An asparagine in a surface loop was the most distinctive residue of this site, because both chains of the starting antibody reached it. Around it lay two neighboring tyrosines and several lysines, so the surface offered polar groups, aromatic rings and positive charge close together. The target was the ribosomal protein YlxQ from Eubacteriales, and the binder was an antibody Fv, with a heavy chain (HC) and a light chain (LC). All structures here were modelled, and whether a change strengthened, weakened or preserved binding was likewise judged by computation, not by measurement.

Target sequence: MVDSKISNLLGLAMRAGNIVSGEETCKKELKKSLYLVIVAEDASNNTKKVFSDKCSYYNVPLKFMGTKDALGHCIGKTSRATIGIKDKKLATVLLNCMNHIDICP
Starting binder sequences: VH: EVQLVQSGAEVKKPGESLKISCKGSGYIFTNYNISWVRQMPGKGLEWMGFINLSNGYINYAPSFQGQVTISADKSISTAYLQWSSLKASDTAMYYCARRDIWARESGLDSWGQGTLVTVSS VL: DIQMTQSPSSLSASVGDRVTITCRASQSIDDRLAWYQQKPGKAPKLLIYAASTLQSGVPSRFSGSGSGTDFTLTISSLQPEDFATYYCQQNLQAPGTFGQGTKVEIK

Structure prediction before any mutation:
């Protein structure tokens, strides 16, 4: 599932207007607007491949975490395979938490 | 201390193969992309391609696609640039440089010392 | 591919001068621009990333500005060690193209 600190940060990011979700929206936004993409671990192999390739192409950090249902729940939505983070500072904090670095709030 | 140490200068003849190396130390190797940059004598910098060491994704600039092979061995923190058949026009300085995978806005913050490749008959 | 055009290709300046180098992208790259310094026989060194963020250990006389397509590197008071060639690079997307370089020479 998703760690409670990460879930809270995602909820805060959503309320701040700093989350996009859905595969087409994330693909559109990742060229310029996204500082982190999170893909559900139970997303299709095609989805994982597409985002791995695009995030590497556009220099966007990519993490695989949680299930589609868990990611949707963190942001107050139904099942979501992908979410994108639009704010650099929030993306940095989330990445520190996912990488278990001491500056995770 | 962060270091990227490249293999030594090479003198080759056209048609020979070559594989040059770039060894990283003092940091977590898989947190970075390794880019290769060519500088022909008296010329500017040319981005050749990179390998994402977290997921293995490789991208080449169009003019280098099919001309070189980029690879890595994560167990020894080493990236490689390889030609199957060198041309005289491959004579250049070749740099490796790293970029933080986890910071979208990052630049090439550490560079190897360069490997001079000379190809002449 | 995104083309990066630097201006001027070379310039002559004296110690203490303010030096300005420009870089133009063929399409918007937002702030995804880096500046590098290269001295003869040496590897390039990162000066600025994200258009305006100074790399750790780089003197504060270096500054960057711009967003979108037009970017500027400024050296507020040129020092003897600043005579070098300067390159911009976009890192919005692959290929991470460089500008052709600007050589800064002693007058």
């Amino acid at each position: 599932m998703v760690d409670s600190k990460i879930s809270n940060l995602l909820g805060l990011a959503m309320r701040a207007g700093n989350i996009v979700s859905g595969e087409e929206t994330c693909k559109k936004e990742l060229k310029k607007s996204l500082y982190l993409v999170i893909v559900a671990e139970d997303a299709s192999n095609n989805t994982k491949k597409v985002f791995s390739d695009k995030c590497s192409y556009y220099n966007v950090p990519l993490k695989f975490m949680g299930t589609k249902d868990a990611l949707g729940h963190c942001i107050g939505k139904t099942s979501r395979a992908t979410i994108g983070i639009k704010d650099k500072k929030l993306a940095t904090v989330l990445l520190n938490c996912m990488n278990h670095i001491d500056i995770c709030p | 201390e962060v270091q990227l140490v490249q293999s030594g200068a090479e003198v080759k003849k056209p048609g020979e193969s070559l594989k040059i190396s770039c060894k990283g130390s003092g940091y977590i190797f898989t947190n970075y992309n390794i880019s290769w940059v060519r500088q022909m004598p008296g010329k500017g910098l040319e981005w050749m391609g990179f390998i994402n060491l977290s997921n293995g994704y490789i991208n080449y600039a169009p003019s280098f696609q099919g001309q070189v092979t980029i690879s890595a061995d994560k167990s020894i923190s080493t990236a490689y640039l390889q030609w199957s058949s060198l041309k005289a026009s491959d004579t250049a300085m070749y740099y490796c440089a790293r970029r933080d995978i986890w910071a979208r806005e990052s630049g090439l913050d550490s560079w190897g010392q360069g490997t001079l490749v000379t190809v002449s008959s | 591919d995104i083309q990066m055009t630097q201006s001027p290709s070379s310039l002559s300046a004296s110690v203490g001068d303010r030096v300005t180098i420009t870089c133009r992208a063929s399409q918007s790259i937002d702030d995804r621009l880096a500046w590098y310094q290269q001295k003869p026989g040496k590897a390039p060194k990162l000066l600025i990333y994200a258009a305006s963020t100074l790399q750790s250990g780089v003197p504060s006389r270096f500054s960057g500005s711009g967003s979108g397509t037009d970017f500027t590197l400024t050296i507020s008071s040129l020092q003897p060690e600043d005579f070098a060639t300067y390159y911009c690079q976009q890192n919005l997307q692959a290929p991470g193209t460089f500008g052709q370089g600007t050589k800064v020479e002693i007058k």

Residues are numbered sequentially along each chain, not by an antibody scheme. The asparagine was target Asn59. In the starting model, HC Arg99 hydrogen-bonded to it, as did the backbone of LC Asn91. HC Arg104 reached the backbone of target Leu30, Lys31, Leu34 and Tyr58, while HC Trp102 packed against Pro61, Lys63 and Leu95. Each design below altered the best one so far, called the template.

The first design combined three LC changes, R32K, A94G and P95D. Arg32 had lightly touched target Lys32, Leu34 and Tyr35; Ala94 had packed on target Tyr57 and hydrogen-bonded to it through its backbone; Pro95 had made no steady contact. Flag on this trio: a possible affinity gain, by prediction. Gly94 kept a backbone-to-backbone hydrogen bond with Tyr57, Lys32 still grazed target Lys32 and Tyr35, and Asp95 touched nothing steadily. Elsewhere, HC Glu105 gained a hydrogen bond to Tyr35. The added negative charge may have suited a lysine-rich surface, but the three changes could not be separated. This design became the template.

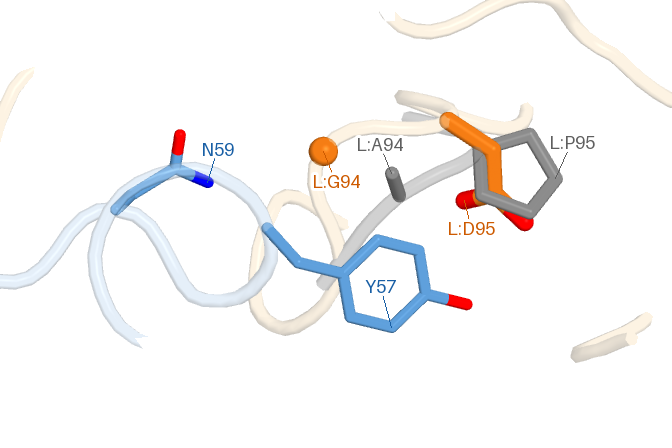
LC A94G and P95D near target Tyr57 and Asn59, with the old side chains in gray, the new ones in orange and the target's residues in blue. In every panel, a dashed line is a polar contact in that particular model; the text counts only contacts that most of the models share.

The next design paired HC F50H with HC W102Y. Phe50 had only grazed target Ser56, whereas Trp102 had packed on Pro61 and Lys63. Honestly, the double mutant looked like a wash in the predictions. His50 grazed Ser56 and Asn59, and Tyr102 packed on Leu95 instead. Tyrosine is smaller than tryptophan but still aromatic, which may be why the exchange was tolerated. The template stayed as it was.

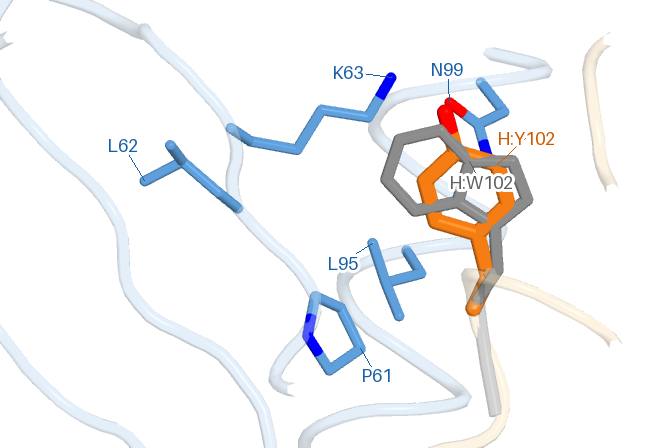
HC W102Y with target Pro61, Leu62, Lys63 and Leu95.

HC E105D and LC Q93D followed. Glu105 had hydrogen-bonded to target Tyr35 and formed a salt bridge with Lys88; Gln93 had hydrogen-bonded to Tyr57 and packed on Tyr57 and Tyr58. The interaction made by this variant was predicted to gain strength over the template. Asp105 kept the Lys88 salt bridge but lost Tyr35, while Asp93 formed a new salt bridge with Lys31 and still packed on Tyr57. LC Asp31 also paired with Lys88. Exchanging a neutral side chain for an acid beside Lys31 probably helped, though the HC change was not tested apart from it. This design became the template.

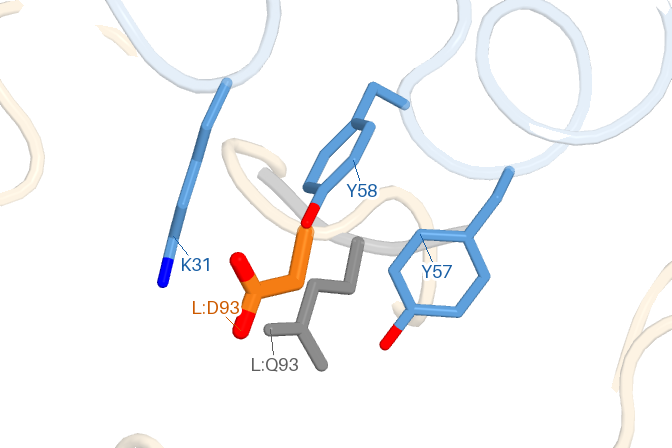
LC Q93D with target Lys31, Tyr57 and Tyr58.

HC R104E was then combined with LC D30N. Arg104 had hydrogen-bonded to the backbone of target Leu30, Lys31, Leu34 and Tyr58 and packed on Tyr35 and Val60; Asp30 had packed on Lys32. It was this variant whose binding was assessed next, and that binding was predicted to be far weaker than the template's. The model gave no trustworthy placement, so no new contacts could be read. Glutamate is shorter than arginine and oppositely charged, so it probably could not replace that set of hydrogen bonds. The template was unchanged.

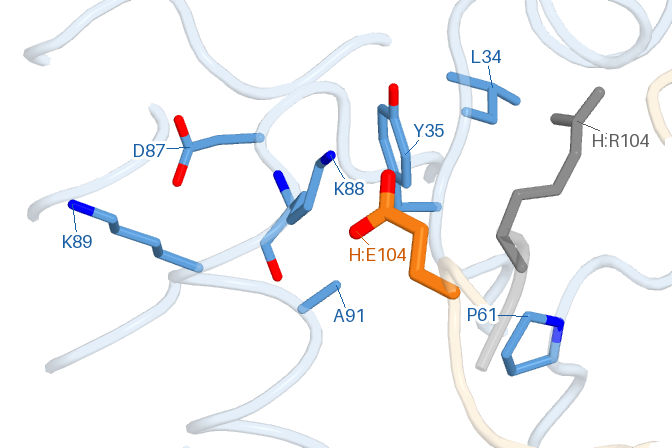
HC R104E, laid onto the earlier design's pose, with target Leu34, Tyr35, Pro61 and Lys88.

A gentler exchange at the same position, HC R104K, came with HC F50V. Phe50 had grazed target Ser56 and Tyr57, and Arg104 had held the contacts just described. The variant was predicted to lose a great deal of affinity for the target. Val50 made no steady contact. Lys104 kept its packing but hydrogen-bonded only to the backbone of Lys31 and Tyr58, and HC Asn33 and Asp100 lost their hydrogen bonds to Asn59. Lysine matches arginine's charge but has fewer hydrogen-bonding groups, a likely part of the loss. The template stayed.

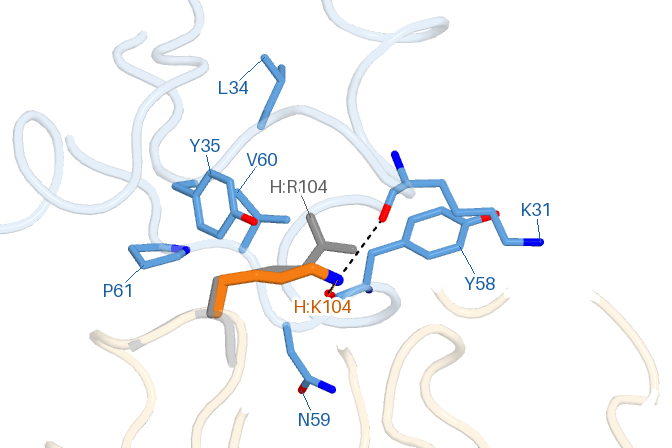
HC R104K with target Lys31, Leu34, Tyr35 and Tyr58.

Three changes came next: HC D105Y, LC D31F and LC G94V. Asp105 and Asp31 had both formed salt bridges with target Lys88, and Gly94 had lightly touched Tyr57. Flag on this combination: a possible, and large, affinity loss by prediction. No reliable pose emerged to show new contacts. Two acids facing a lysine had given way to uncharged aromatic rings, the likeliest reason, although G94V may have contributed. The template was kept.

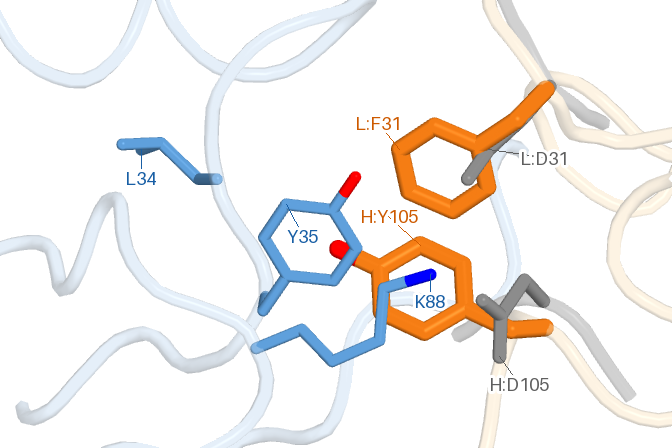
HC D105Y and LC D31F, laid onto the earlier design's pose, with target Leu34, Tyr35 and Lys88.

HC Y57R was tried with LC D31E. HC Tyr57 had packed on target Asp53, Ser56 and Tyr57, and LC Asp31 had paired with Lys88. Honestly, the double mutant looked like a large step backward in the predictions. Again the modelled placement was too uncertain to read. Since D31E preserved the negative charge, the loss of the HC tyrosine's ring is the more suspect change, but the two were not separated. The template remained.

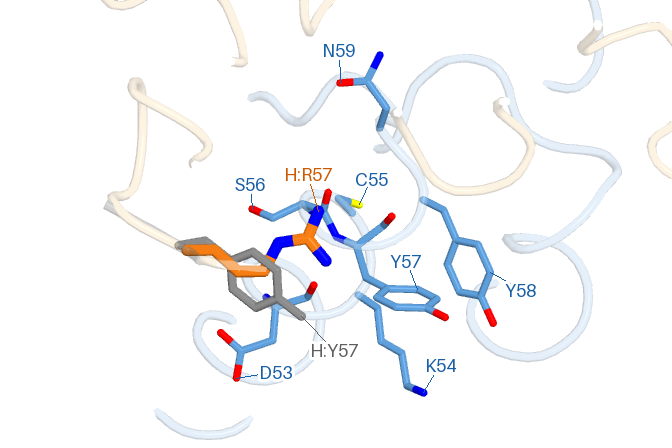
HC Y57R, laid onto the earlier design's pose, with target Asp53, Ser56 and Tyr57.

Another design joined HC S106A to LC K32R and D93E. Ser106 had grazed target Asn59, LC Lys32 had hydrogen-bonded to Tyr35, and Asp93 had bridged to Lys31 while packing on Tyr57. The interaction made by this variant was predicted to lose strength against the template. Ala106 made no steady contact, Arg32 merely grazed Lys32 and Tyr35, and Glu93 kept its salt bridge but packed on Lys31 and Tyr58 rather than Tyr57. The LC Asp31 bridge to Lys88 also vanished. Glutamate's extra length may have disturbed the fit. The template was unchanged.

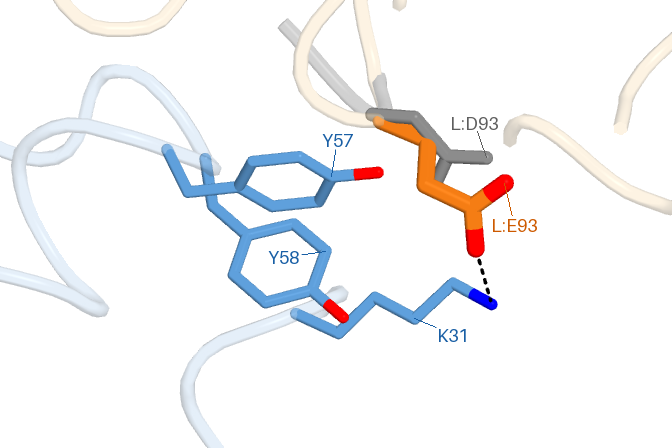
LC D93E with target Lys31, Tyr57 and Tyr58.

HC Y57F and I101L were combined with LC A50I. HC Tyr57 had packed on target Asp53, Ser56 and Tyr57, Ile101 had brushed Asn59 and Pro61, and Ala50 had brushed Lys88. This was the variant assessed next, and its predicted binding was weaker than the template's. Phe57 repeated the old packing, Leu101 grazed only Pro61, and Ile50 now packed on Lys88. HC Asp105 lost its packing on Lys88, and the backbone of HC Asp100 lost its hydrogen bond to Asn59. Phenylalanine lacks tyrosine's polar hydroxyl, but the contacts did not settle which change was responsible. The template stayed.

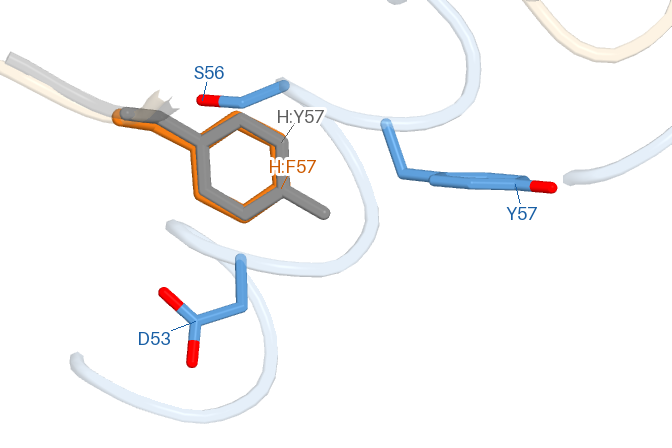
HC Y57F with target Asp53, Ser56 and Tyr57.

HC S106A returned, this time with LC N91T. Ser106 had grazed target Asn59, and Asn91 had made no steady contact. The variant was predicted to keep the affinity of the template. Ala106 touched nothing steadily, while the backbone of Thr91 hydrogen-bonded to Asn59. LC Asp95 gained a hydrogen bond to Tyr57, but HC Asn33 and Asp100 lost theirs to Asn59. These gains and losses may have offset one another. The template was not replaced.

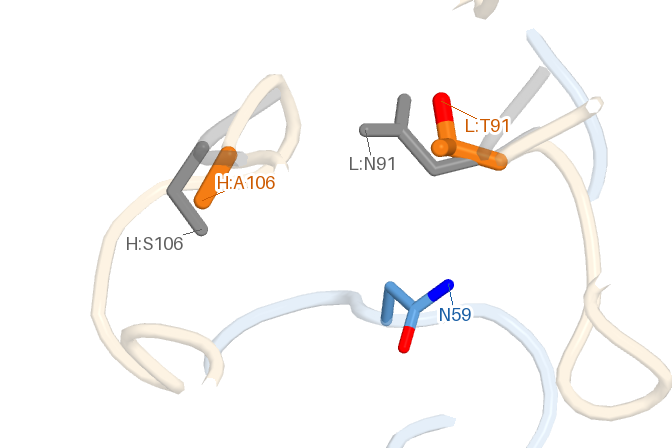
LC N91T and HC S106A with target Asn59.

HC N33H and Y57W were tested together. Asn33 had hydrogen-bonded to target Asn59, and HC Tyr57 had packed on Asp53, Ser56 and Tyr57. Flag on this pair: a possible, and large, affinity loss by prediction. His33 only grazed Asn59; Trp57 hydrogen-bonded to Asp53 and packed on Ser56 and Tyr57. Tryptophan's greater bulk may have fitted poorly, but the contacts did not explain so large a drop. The template remained.

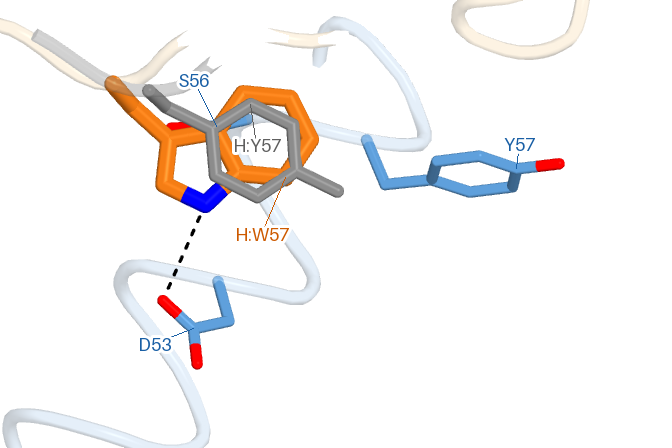
HC Y57W with target Asp53, Ser56 and Tyr57.

HC A103N was joined to LC D30Q. Ala103 had grazed target Asn59 and Pro61, and Asp30 had packed on Lys32. Honestly, the double mutant looked like an improvement in the predictions. The backbone of Asn103 hydrogen-bonded to Asn59, and the side chain of Gln30 to the backbone of Lys31. HC Ser106 also gained a hydrogen bond to Asn59, although LC Asp31 lost its salt bridge with Lys88. The new polar contacts probably outweighed that loss, with credit shared between the changes. This design became the template.

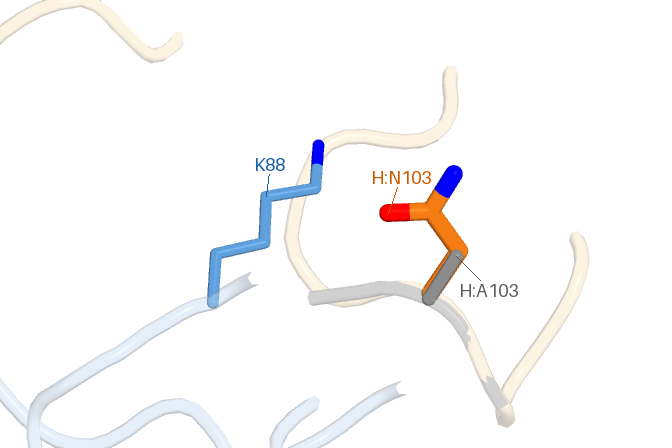
HC A103N with target Lys88.

HC R104Y and D105Y altered two neighbors. Arg104 had hydrogen-bonded to the backbone of target Leu30, Lys31 and Leu34, and Asp105 had bridged to Lys88. The interaction made by this variant was predicted to lose much of its strength against the template. No dependable pose was available. Tyrosine supplies neither arginine's positive charge nor aspartate's negative one, a probable cause. The template was kept.

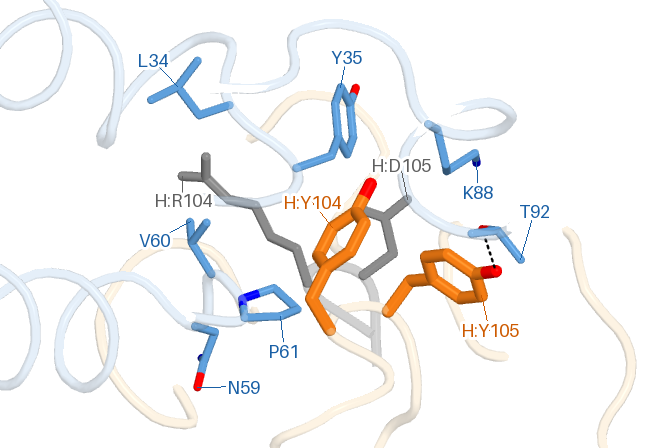
HC R104Y and D105Y with target Leu34, Tyr35, Asn59 and Lys88.

HC N33Y, N103Q and D105Y were then combined. Asn33 had grazed target Asn59, the backbone of Asn103 had hydrogen-bonded to it, and Asp105 had bridged to Lys88. Assessed in its turn, this variant was predicted to bind far more weakly than the template. The model could not place it reliably. Loss of the acid facing Lys88 is a plausible reason, but all three changes remain suspects. The template stayed.

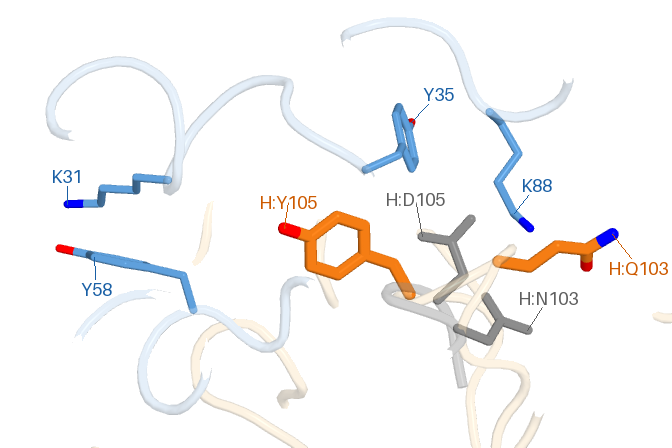
HC D105Y and N103Q with target Lys31, Tyr35, Tyr58 and Lys88.

HC F50Y was paired with HC D100P. Phe50 had grazed target Ser56 and Tyr57, and the backbone of Asp100 had hydrogen-bonded to Asn59. The variant was predicted to lose a large share of its affinity for the target. Tyr50 hydrogen-bonded to the backbone of Ser56, and Pro100 kept the Asn59 bond, yet HC Trp102 lost its packing on Pro61, Lys63 and Leu95. That lost aromatic packing probably mattered most. The template was unchanged.

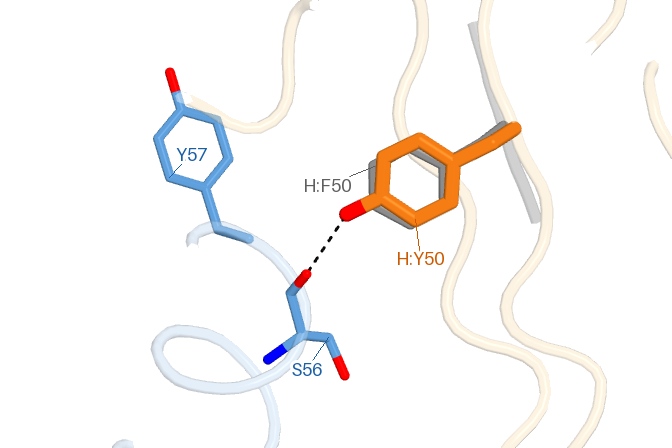
HC F50Y with target Ser56 and Tyr57.

The best design overall was therefore the one that introduced HC A103N and LC D30Q, on top of the changes carried forward earlier. It was predicted to bind far better than the starting antibody.

Final binder sequences: VH: EVQLVQSGAEVKKPGESLKISCKGSGYIFTNYNISWVRQMPGKGLEWMGFINLSNGYINYAPSFQGQVTISADKSISTAYLQWSSLKASDTAMYYCARRDIWNRDSGLDSWGQGTLVTVSS VL: DIQMTQSPSSLSASVGDRVTITCRASQSIQDKLAWYQQKPGKAPKLLIYAASTLQSGVPSRFSGSGSGTDFTLTISSLQPEDFATYYCQQNLDGDGTFGQGTKVEIK

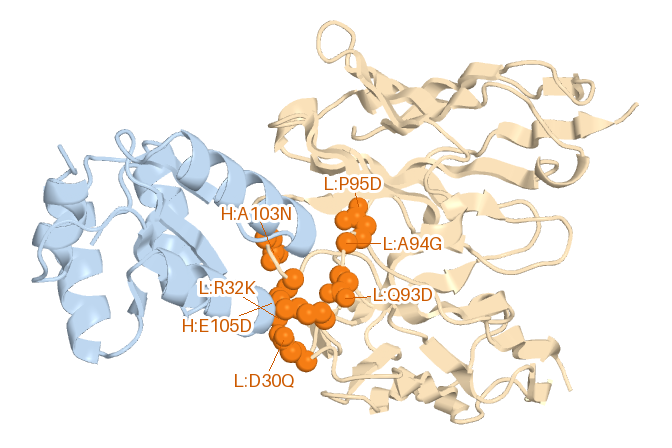
The whole final complex, with the target in pale blue, the binder in pale orange and the side chains that differ from the start as orange spheres.

For this target, the predictions favored arginine at HC 104, where its side chain could hydrogen-bond to the backbone around Leu30, Lys31 and Leu34; every design with glutamate, lysine or tyrosine there fell far behind, though always alongside another change. They favored a short acid at HC 105 facing Lys88, and tyrosine was best avoided there. At LC 93, aspartate suited Lys31, while the longer glutamate appeared only in a weaker design. HC 57 favored tyrosine against Asp53, Ser56 and Tyr57; phenylalanine, tryptophan and arginine all came with losses, none tested alone. HC 102 called for an aromatic ring against Pro61, Lys63 and Leu95, with tyrosine apparently tolerated. Polar residues at HC 103 and LC 30 accompanied a gain, as did glycine at LC 94, which kept its backbone pairing with Tyr57. HC 106 seemed more forgiving, since alanine there came once with no predicted loss. Above all, the predictions favored matching the lysines with well-placed acids, keeping the arginine anchored, and not trading these charged contacts for bulky neutral rings.